What makes an antibody Fv fit SigS better? A mutation-by-mutation walkthrough

Target, RNA polymerase sigma factor SigS from Halobacillus (possibly just one domain of it): MKDSILEFHEYQRLIHSCLRRWKLPEPYEDCQQESYLIYARCVEKYDPERSKFSTFFFQTLYRHFQTENRKNRRDREAVHFFSIQQKPLEKDPLKEPLLLFDIQHYSSLTLNEQIIFEQTYIGYTVAEIARLSGKSPSTIKRARKQIKRKISNGLLVE
Starting antibody Fv, VH and VL, with residues numbered sequentially along each chain: VH: QVQLVQSGAEVKKPGASVKLSCKASGYNFKYSYIHWVRQAPGQSLEWLGWIDPEDGDTQYSQKFQDRVTITRDTSARTSYMELSSLRSGDTAVYFCARGLGKPPPGILEYWGKGTLVTVSS VL: DIQMTQSPDSLAVSLGERATINCKSSQSLYSSKYGMNALAWYQQKPGQPPKVLIYWASLRASGVPDRFSASGSGTDFTLTISSLQAADVAVYYCHQGLETPLTFGQGTKVEIK

Folding the sequences together gives this model.
């Protein structure tokens, strides 16, 4: 049976997704410390009947840094006037990071396959990936087929 | 609220064994490691080992690995520590403590009140 | 094993004055996996279990007064009580959580002068 809670460092991509989104002024180490405290509190309260741990942790983390970003923006705007004319956030800003995390941890992709998947996801062609990796286009085509099969099998279980 | 309730004081003779208990409440027992730490009178703290309640996996201090056994009962939300071949130098207060998530790190956030074990002739 | 050495062994400070406790480890406590130092500080009063004050070298635990602060990295760490109060009379321990066996400093007894 697969462990429902991973070590803290396995969630690093989710954490960085939150930190990158708001570019908080706090030092990186302080943000890591806050993220670990949130992780520890989530482990303490986690109920596997309600959701995956990654979902619970990422939602809690996202909400935390969203609140910190709003505080920081108010403080800055009290000193300096700029109109906030930003478009509404995406309908579900948690969906893509959680999907990519699930693919990374549950689709049985090798390290090389993960790299090829990420390059494909951001829009690189077979020819571009072949050139960057030093492999033939037919090798990249076969890898993409295998990646698609592994992702389909890994995610259907859930 | 997180609580760790430990069993009562024990008096033992050299050569005997002692089995101490630590009942946890206020959190999901399965996902946080339990550590055992002792403190001899007037001395610093000494780590004995930990247990992962999820699968029962343990790691012990090399100093104690031949004499210490840490177990848990998930349904009772209780960890046990047994120390065998007792000697007078084992007289100490024995604490259980809950770690923060999975190691590393082994930071000990919540502590039981401790159980005094006295080993005397 | 990682050895933890505190200084001083005991410290007498007047009420309202600053108390400073140093801790040195025999190896770096920096965890590259976590990007943080696996060092904690505990307070212990007579007849009581230790109480955690500081996680990860600098993060104050919930409910710990602002007069407690901590800093340091690698092998050198410091706990500071900015304005000592009567309730702060205790023994203070540093503790490394990086590698087993987990180890503690010998303790620093803080008293009112």
């Amino acid at each position: 049976m697969k462990d429902s809670i991973l070590e803290f460092h396995e969630y690093q991509r989710l954490i960085h997704s939150c930190l990158r989104r708001w570019k908080l002024p706090e030092p990186y180490e302080d943000c890591q410390q806050e993220s670990y405290l949130i992780y520890a509190r989530c482990v303490e309260k986690y109920d596997p009947e309600r959701s995956k741990f990654s979902t619970f942790f990422f939602q809690t983390l996202y909400r935390h840094f969203q609140t910190e970003n709003r505080k920081n923006r108010r403080d800055r705007e009290a000193v300096h006037f700029f109109s906030i004319q930003q478009k509404p956030l995406e309908k579900d800003p948690l969906k893509e990071p959680l999907l990519l995390f699930d693919i990374q941890h549950y689709s049985s992709l090798t390290l090389n396959e993960q790299i090829i998947f990420e390059q494909t996801y951001i829009g690189y062609t077979v020819a571009e990936i072949a050139r960057l990796s030093g492999k033939s286009p037919s090798t990249i085509k076969r890898a993409r087929k295998q990646i698609k099969r592994k992702i389909s099998n890994g995610l259907l279980v859930e | 609220q997180v609580q760790l309730v430990q069993s009562g004081a024990e008096v033992k003779k050299p050569g005997a064994s002692v089995k101490l208990s630590c009942k946890a409440s206020g959190y999901n027992f399965k996902y946080s490691y339990i550590h055992w730490v002792r403190q001899a009178p007037g001395q610093s703290l000494e780590w004995l080992g930990w247990i992962d309640p999820e699968d029962g996996d343990t790691q012990y201090s090399q100093k104690f690995q031949d004499r210490v056994t840490i177990t848990r009962d998930t349904s009772a939300r209780t960890s046990y520590m047994e120390l065998s071949s007792l000697r007078s130098g084992d007289t100490a207060v024995y604490f259980c403590a809950r770690g923060l998530g999975k190691p590393p790190p082994g930071i000990l956030e919540y502590w039981g009140k401790g159980t005094l074990v006295t080993v005397s002739s | 094993d990682i050895q933890m050495t505190q200084s001083p062994d005991s410290l007498a400070v007047s009420l309202g004055e600053r108390a400073t406790i140093n801790c040195k480890s025999s190896q770096s406590l920096y965890s590259s996996k976590y990007g943080m130092n696996a060092l904690a500080w505990y307070q212990q009063k007579p007849g009581q279990p230790p109480k955690v004050l500081i996680y990860w070298a600098s993060l104050r635990a919930s409910g710990v007064p602002d007069r407690f602060s901590a800093s340091g990295s690698g092998t050198d760490f410091t706990l500071t009580i900015s304005s000592l109060q009567a309730a702060d009379v205790a023994v203070y321990y540093c503790h490394q959580g990086l590698e087993t066996p987990l180890t503690f400093g010998q303790g620093t007894k803080v008293e009112i002068k």
Everything below, structures and binding outcomes alike, is a computer model's output: plausible guesses, not measurements.

Step 1. The variant's mutation is VH p.Glu54Tyr, and its predicted binding to the target underperforms that of the template, which at this point is the starting design. Residue 54 sits in CDR-H2. The original Glu54 lay near target Asp3, and two negative charges side by side should repel each other mildly. Swapping in a neutral tyrosine removes that clash, so a loss isn't what you'd expect from charge alone. The model didn't settle on a reliable position for the new side chain, so the contacts don't explain the result. The template stayed as it was.

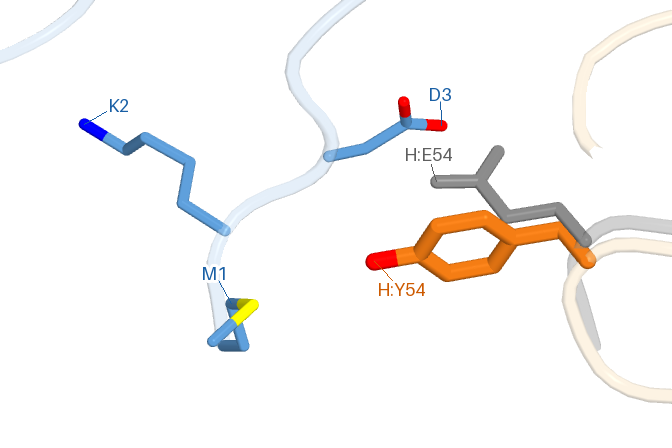
Close-up of VH p.Glu54Tyr laid onto the template's pose, with the old side chain in gray, the new one in orange and target Met1, Lys2 and Asp3 in blue. Dashes in these pictures mark polar contacts in a single prediction; the text follows the consensus of the predictions, so the two can differ.

Step 2. Re: VH p.Asn28Leu on this binder, it is predicted to bind the target more loosely. Asn28 is in CDR-H1 and did two jobs in the template. Its backbone hydrogen-bonded with the backbone of target Glu44, and its side chain hydrogen-bonded to the backbone of target Tyr46. Leucine has a greasy side chain that can't form hydrogen bonds, so the Tyr46 link at least has to go, which probably accounts for some of the loss. Where Leu28 itself ends up is unclear in the model. The template was kept.

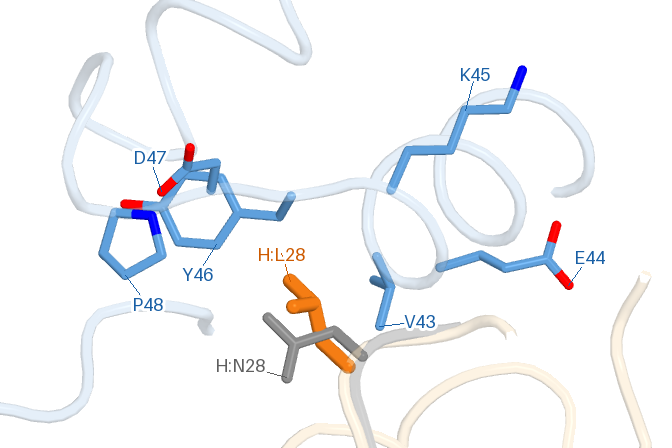
Close-up of VH p.Asn28Leu laid onto the template's pose, with target Val43, Glu44, Lys45, Tyr46, Asp47 and Pro48 drawn.

Step 3. Engineered into the template, the VL p.Gly35Lys mutation is predicted to loosen binding to the target. Gly35 is in CDR-L1 and made only marginal contact with target Glu29. On paper a lysine here looks attractive, since its positive charge could pair with that glutamate. The model gave no dependable placement for Lys35, though, so there is no salt bridge to point to. One possible reason is that a long side chain doesn't fit easily where glycine had none. The template didn't change.

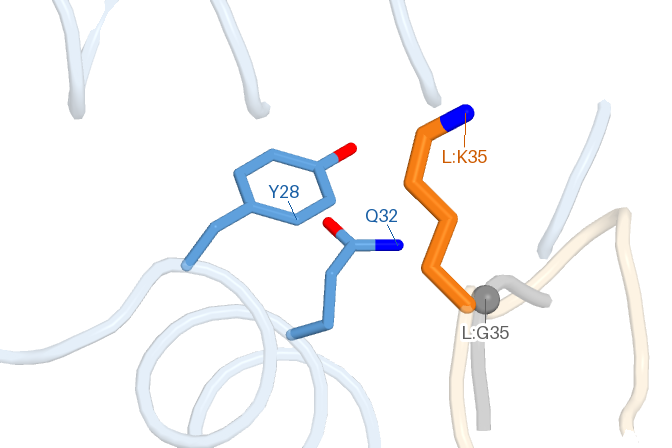
Close-up of VL p.Gly35Lys laid onto the template's pose, with target Tyr28 and Gln32 drawn.

Step 4. If I had to sum up VL p.Asn37Lys in a word, it'd be better, as far as the prediction goes. This is CDR-L1 again, two residues along from Gly35. Asn37 had no lasting contact with the target. In the model, Lys37 lies against target Glu29 and forms a salt bridge with it, and that pairing of opposite charges is the likely source of the gain. Over on the other chain, VH Leu100 also picked up a contact with target Leu37. This variant became the new template.

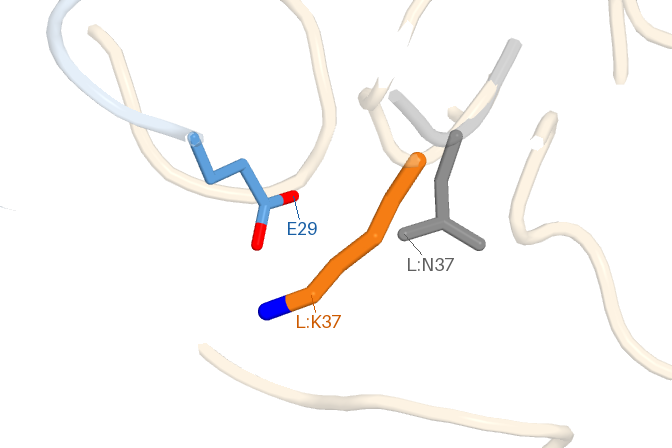
Close-up of VL p.Asn37Lys, with target Glu29 drawn.

Step 5. The binder bearing VL p.Tyr34Asp is predicted to stick to the target better than the template did. Tyr34, also in CDR-L1, rested against target Phe8 and Tyr36, while its backbone hydrogen-bonded to target Gln32. The smaller, negatively charged Asp34 kept the Phe8 contact and the backbone bond but gave up Tyr36. Elsewhere, VH Pro104 gained a contact with target Glu7, and VL Trp56 lost one with target Leu37. That is a mixed ledger, and it doesn't clearly explain the improvement. The mutation was carried forward all the same.

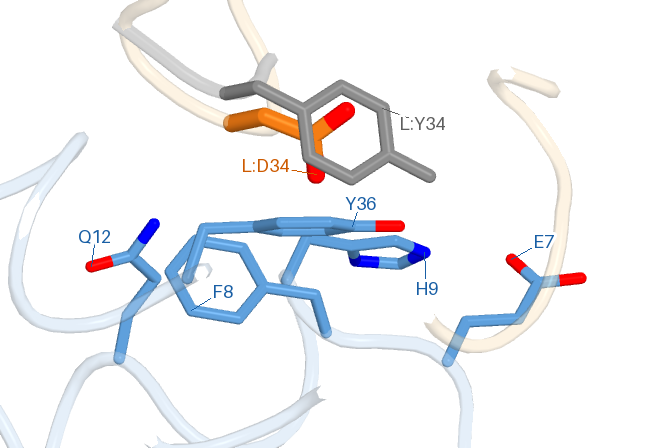
Close-up of VL p.Tyr34Asp, with target Glu7, Phe8, His9, Gln12 and Tyr36 drawn.

Step 6. In the model, VH p.Glu109Leu renders the binder far less sticky toward the target. Glu109 is in CDR-H3, where it formed a salt bridge with target Arg41, although it also sat near the negative charge of target Glu44. Leucine carries no charge, so it can't replace that salt bridge, and leaving Arg41 without its partner is the likely cost. The pose of Leu109 is itself uncertain. The template, now carrying VL Lys37 and Asp34, stayed in place.

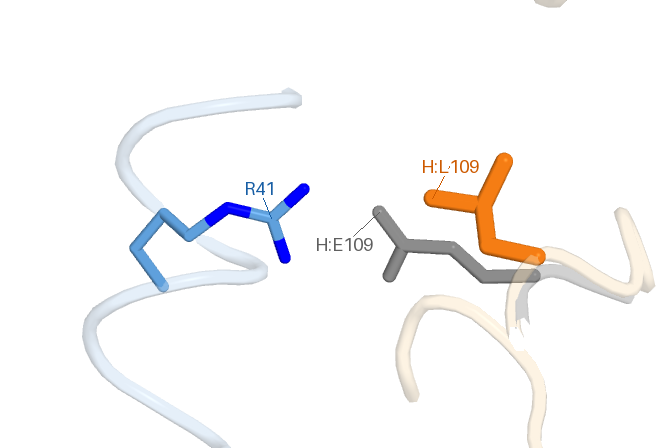
Close-up of VH p.Glu109Leu laid onto the template's pose, with target Arg41 drawn.

Step 7. With VH p.Lys102Trp, the variant's predicted binding to the target underperforms the template's by a wide margin. In CDR-H3, the Lys102 side chain hydrogen-bonded to the backbone of target Ile5 and lay against Ile5 and Tyr39. Trp102 touched target Lys2 instead, and its backbone hydrogen-bonded to Tyr39. Nearby, VH Lys30 and Tyr31 gained contacts with target Lys2, and Tyr31 gained a hydrogen bond to Asp3. Against that, VH Asn28 lost its backbone pairing with Glu44, Leu100 its backbone bond to Tyr36, and Pro104 its contact with Glu7. My inference is that the bulky tryptophan pushed the interface into a poorer arrangement. The template was retained.

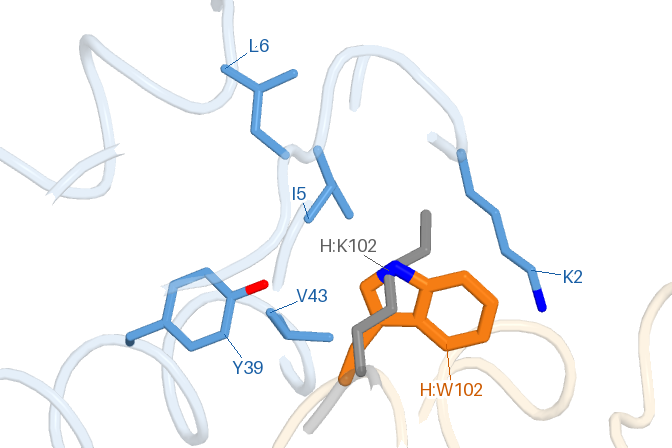
Close-up of VH p.Lys102Trp, with target Lys2, Ile5, Leu6, Tyr39 and Val43 drawn.

Step 8. Re: VH p.Ser32Pro on this binder, it is predicted to bind the target more tightly. Ser32, in CDR-H1, only grazed target Val43 and Glu44. Pro32 sits properly against both. VH Tyr31 next door also gained a contact with Val43, and VL Trp56 regained target Leu37. A plausible reason is that proline offers more nonpolar surface than the small, polar serine, which suits a neighbor like Val43. The mutation joined the template.

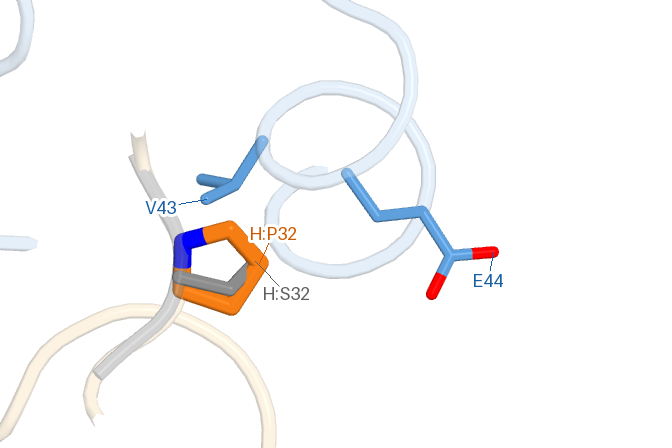
Close-up of VH p.Ser32Pro, with target Val43 and Glu44 drawn.

Step 9. Engineered into the template, the VL p.Met36Ser mutation is predicted to roughly preserve binding to the target. That's curious, because Met36 in CDR-L1 touched four target residues: Phe8, Gln32, Gln33 and Tyr36. The much smaller Ser36 held on to none of them. VL Trp56 also lost target Leu37, while VL Asp34 gained a contact with target His9. Judging by contacts alone you'd expect a loss, so they don't explain the near tie. With no gain to show, the variant was not carried forward, and Met36 stayed.

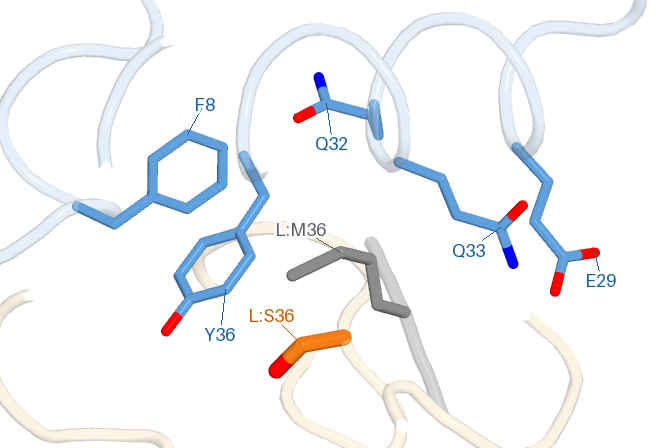
Close-up of VL p.Met36Ser, with target Phe8, Glu29, Gln32, Gln33 and Tyr36 drawn.

Step 10. If I had to sum up VH p.Pro32Trp in a word, it'd be worse, and by a large predicted margin. Pro32 in CDR-H1 was nestled against target Val43 and Glu44. Tryptophan is also nonpolar, but it is far bulkier, and the model couldn't place it with any confidence. Size is the likely problem: the spot accepted serine and did better with proline, yet a large aromatic ring seems to be too much. Pro32 remained in the template.

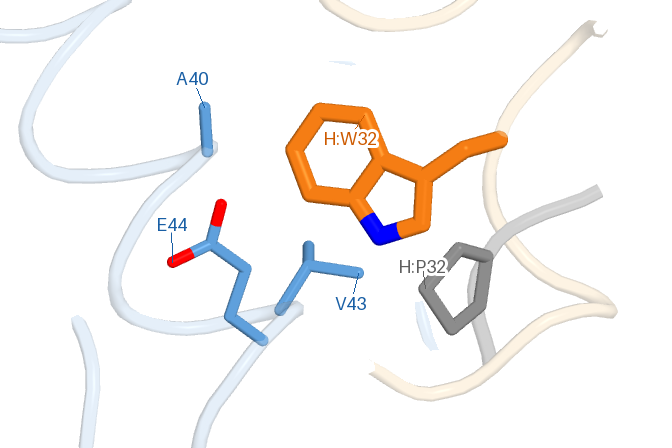
Close-up of VH p.Pro32Trp, with target Ala40, Val43 and Glu44 drawn.

Step 11. The binder bearing VH p.Glu109Val is predicted to stick to the target much worse than the template. This is the CDR-H3 position where Glu109 forms a salt bridge with target Arg41 while tolerating Glu44 nearby. Valine is smaller than the leucine tried there before but just as uncharged, and it fared just as badly in kind. The shared defect is most likely the missing negative charge, though Val109's placement is also unreliable. The template was unchanged.

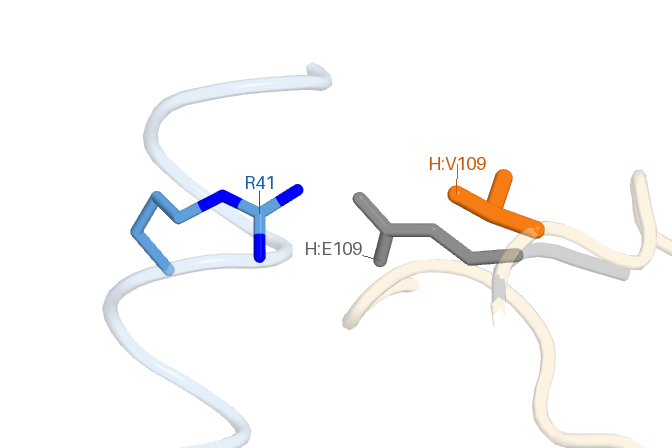
Close-up of VH p.Glu109Val laid onto the template's pose, with target Arg41 drawn.

Step 12. In the model, VL p.Asp34Arg renders the binder far less sticky toward the target. Asp34, in CDR-L1, touched target Phe8, and its backbone hydrogen-bonded to Gln32. Arginine is both larger and oppositely charged, and its pose couldn't be pinned down. Since the starting design had a bulky but neutral tyrosine here and got by, the positive charge looks like a likelier culprit than size alone. Asp34 was kept.

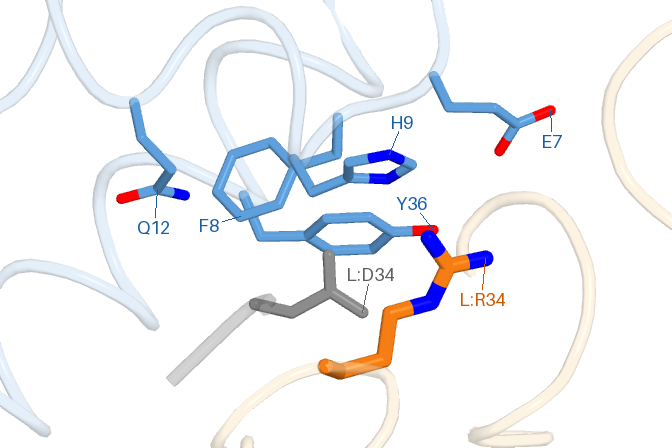
Close-up of VL p.Asp34Arg, with target Glu7, Phe8, His9, Gln12 and Tyr36 drawn.

Step 13. With VH p.Pro104Ile, the variant's predicted binding to the target falls far short of the template's. Pro104 is in CDR-H3 and rested against target Glu7, whereas Ile104 made no lasting contact with the target. The damage spread: VH Leu100 lost both its backbone hydrogen bond to target Tyr36 and its contact with that ring, and VL Met36 lost target Gln32. Proline is unusually rigid, so replacing it may have let the loop drift out of shape. The template held.

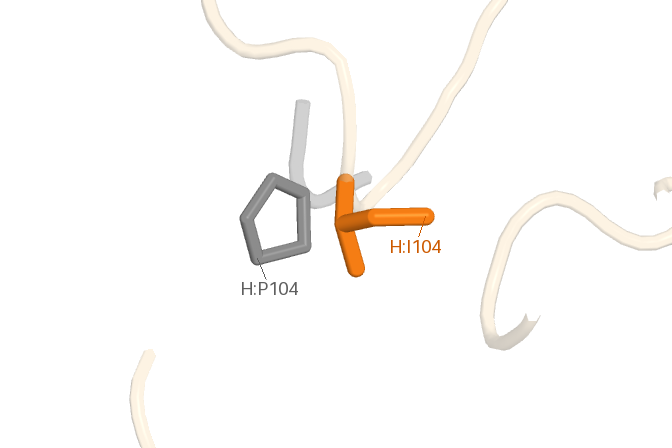
Close-up of VH p.Pro104Ile, with the old binder laid onto the new pose and no target residue close enough to be drawn.

Step 14. Re: VH p.Glu54Tyr on this binder, now with VL Lys37, VL Asp34 and VH Pro32 in place, it is predicted to bind the target more tightly. Glu54 had only brushed past target Lys2, Asp3 and Ser4. The Tyr54 side chain hydrogen-bonds to the backbone of target Met1 and to Asp3, and it lies against Asp3 and Ser4. VH Lys30 gained a salt bridge with Asp3, and the Tyr31 side chain a hydrogen bond to Asp3's backbone. A neutral side chain that can hydrogen-bond should suit Asp3 better than a second acid. The same mutation lost in step 1, so the background seems to matter, but nothing here isolates which earlier change made the difference. Tyr54 entered the template.

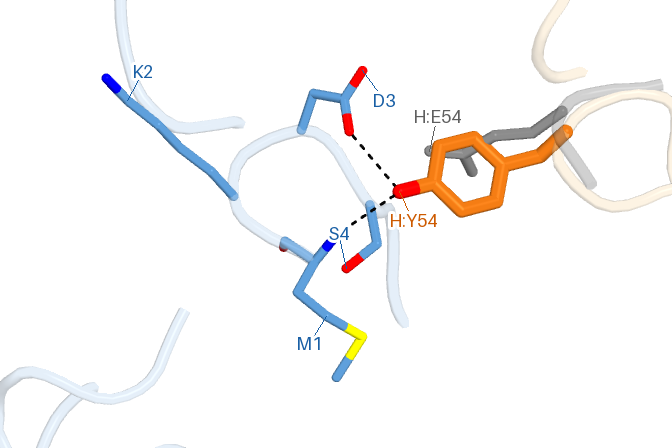
Close-up of VH p.Glu54Tyr, with target Met1, Lys2, Asp3 and Ser4 drawn.

Step 15. Engineered into the template, the VH p.Tyr54Lys mutation is predicted to loosen binding to the target. Lysine's positive charge ought to appeal to target Asp3, but in the model Lys54 only skims it, with no salt bridge. Tyr54's hydrogen bonds to Met1 and Asp3 disappeared, along with its contact with Ser4. VH Tyr31 lost its hydrogen bond to the Asp3 backbone and gained a contact with target Pro48. The likely lesson is that charge attraction alone didn't make up for what the tyrosine was doing. Tyr54 stayed.

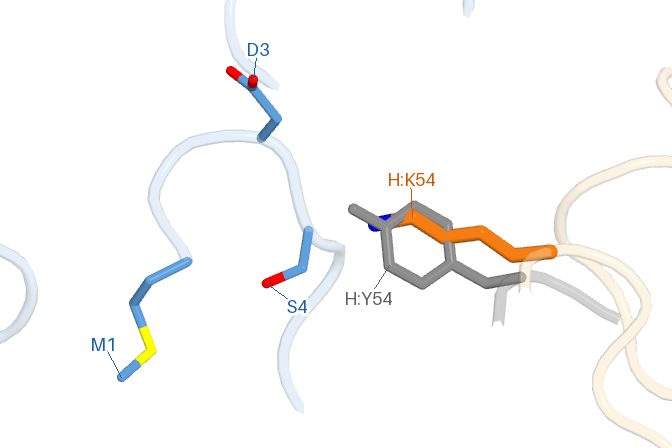
Close-up of VH p.Tyr54Lys, with target Met1, Asp3 and Ser4 drawn.

Step 16. If I had to sum up VL p.Met36Thr in a word, it'd be worse, again by prediction. Met36 touched target Phe8, Gln32, Gln33 and Tyr36, and Thr36 kept only Gln33. Losing that nonpolar reach could well cost binding, but serine gave up even more contacts in step 9 and came out about level. The contacts therefore don't account for the difference between the two. The template still carried Met36.

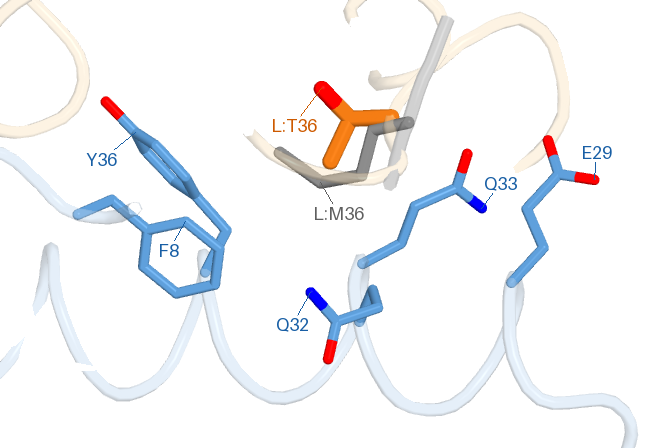
Close-up of VL p.Met36Thr, with target Phe8, Glu29, Gln32, Gln33 and Tyr36 drawn.

Step 17. The binder bearing VH p.Gly101Trp is predicted to stick to the target far worse than the template. Gly101 is in CDR-H3, between Leu100 and Lys102, and comes just within reach of target Tyr36, Tyr39, Ala40 and Val43. Going from no side chain to the largest one probably overfills a tight spot, and the model found no trustworthy position for Trp101. The template was left alone.

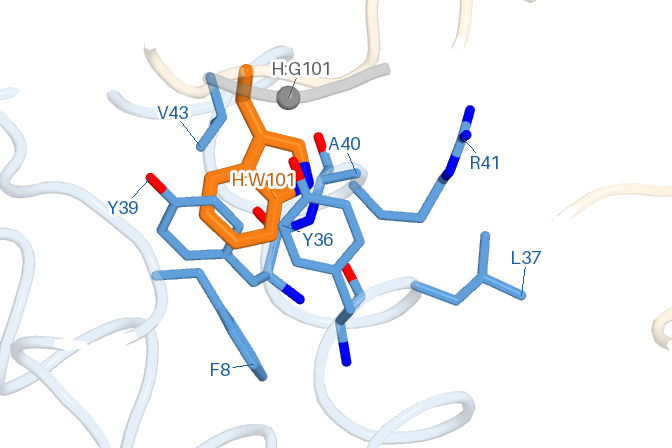
Close-up of VH p.Gly101Trp laid onto the template's pose, with target Phe8, Tyr36, Leu37, Tyr39, Ala40, Arg41 and Val43 drawn.

The best design overall is therefore the template from step 14, which combines VL p.Asn37Lys, VL p.Tyr34Asp, VH p.Ser32Pro and VH p.Glu54Tyr. It is predicted to bind far better than the starting design, with moderate confidence in the modelled interface.

Final design, VH and VL: VH: QVQLVQSGAEVKKPGASVKLSCKASGYNFKYPYIHWVRQAPGQSLEWLGWIDPYDGDTQYSQKFQDRVTITRDTSARTSYMELSSLRSGDTAVYFCARGLGKPPPGILEYWGKGTLVTVSS VL: DIQMTQSPDSLAVSLGERATINCKSSQSLYSSKDGMKALAWYQQKPGQPPKVLIYWASLRASGVPDRFSASGSGTDFTLTISSLQAADVAVYYCHQGLETPLTFGQGTKVEIK

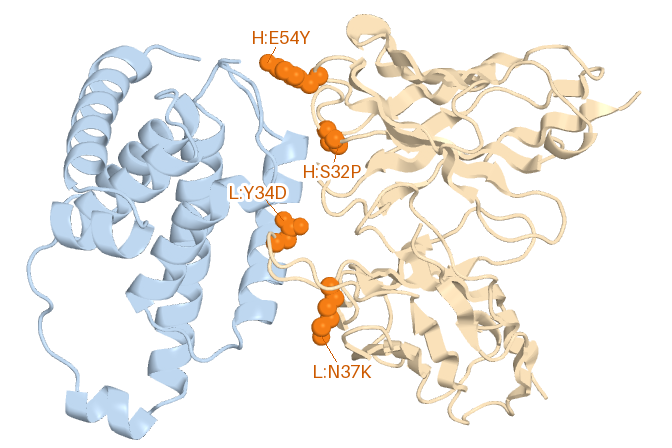
The whole final complex, with the target in pale blue, the binder in pale orange and the side chains that differ from the start shown as orange spheres.

So what does this target want from a binder? The predictions favor matching its charges one by one. VH 109 should be an acid facing target Arg41, since both uncharged replacements were heavily penalized. VL 37 favors lysine, opposite target Glu29. That doesn't make lysine a safe choice everywhere near an acid: it lost at VL 35, beside the same glutamate, and at VH 54, beside Asp3. VH 54 favors tyrosine, but only in the later background.

In CDR-H3, the predictions favor keeping Lys102, which reaches target Ile5 and Tyr39, as well as Gly101 and Pro104. Each was tested with just one replacement, and each replacement did far worse. In CDR-H1, Asn28 is worth keeping for its hydrogen bonds, and VH 32 favors compact proline over serine, with tryptophan to be avoided. At VL 34, aspartate beat tyrosine, and arginine should be avoided. VL 36 is the most ambiguous: methionine is a reasonable default, serine looked equivalent and threonine worse. VH Leu100 and VL Trp56 also touch the target in the final model, but neither was mutated, so their importance remains an open question.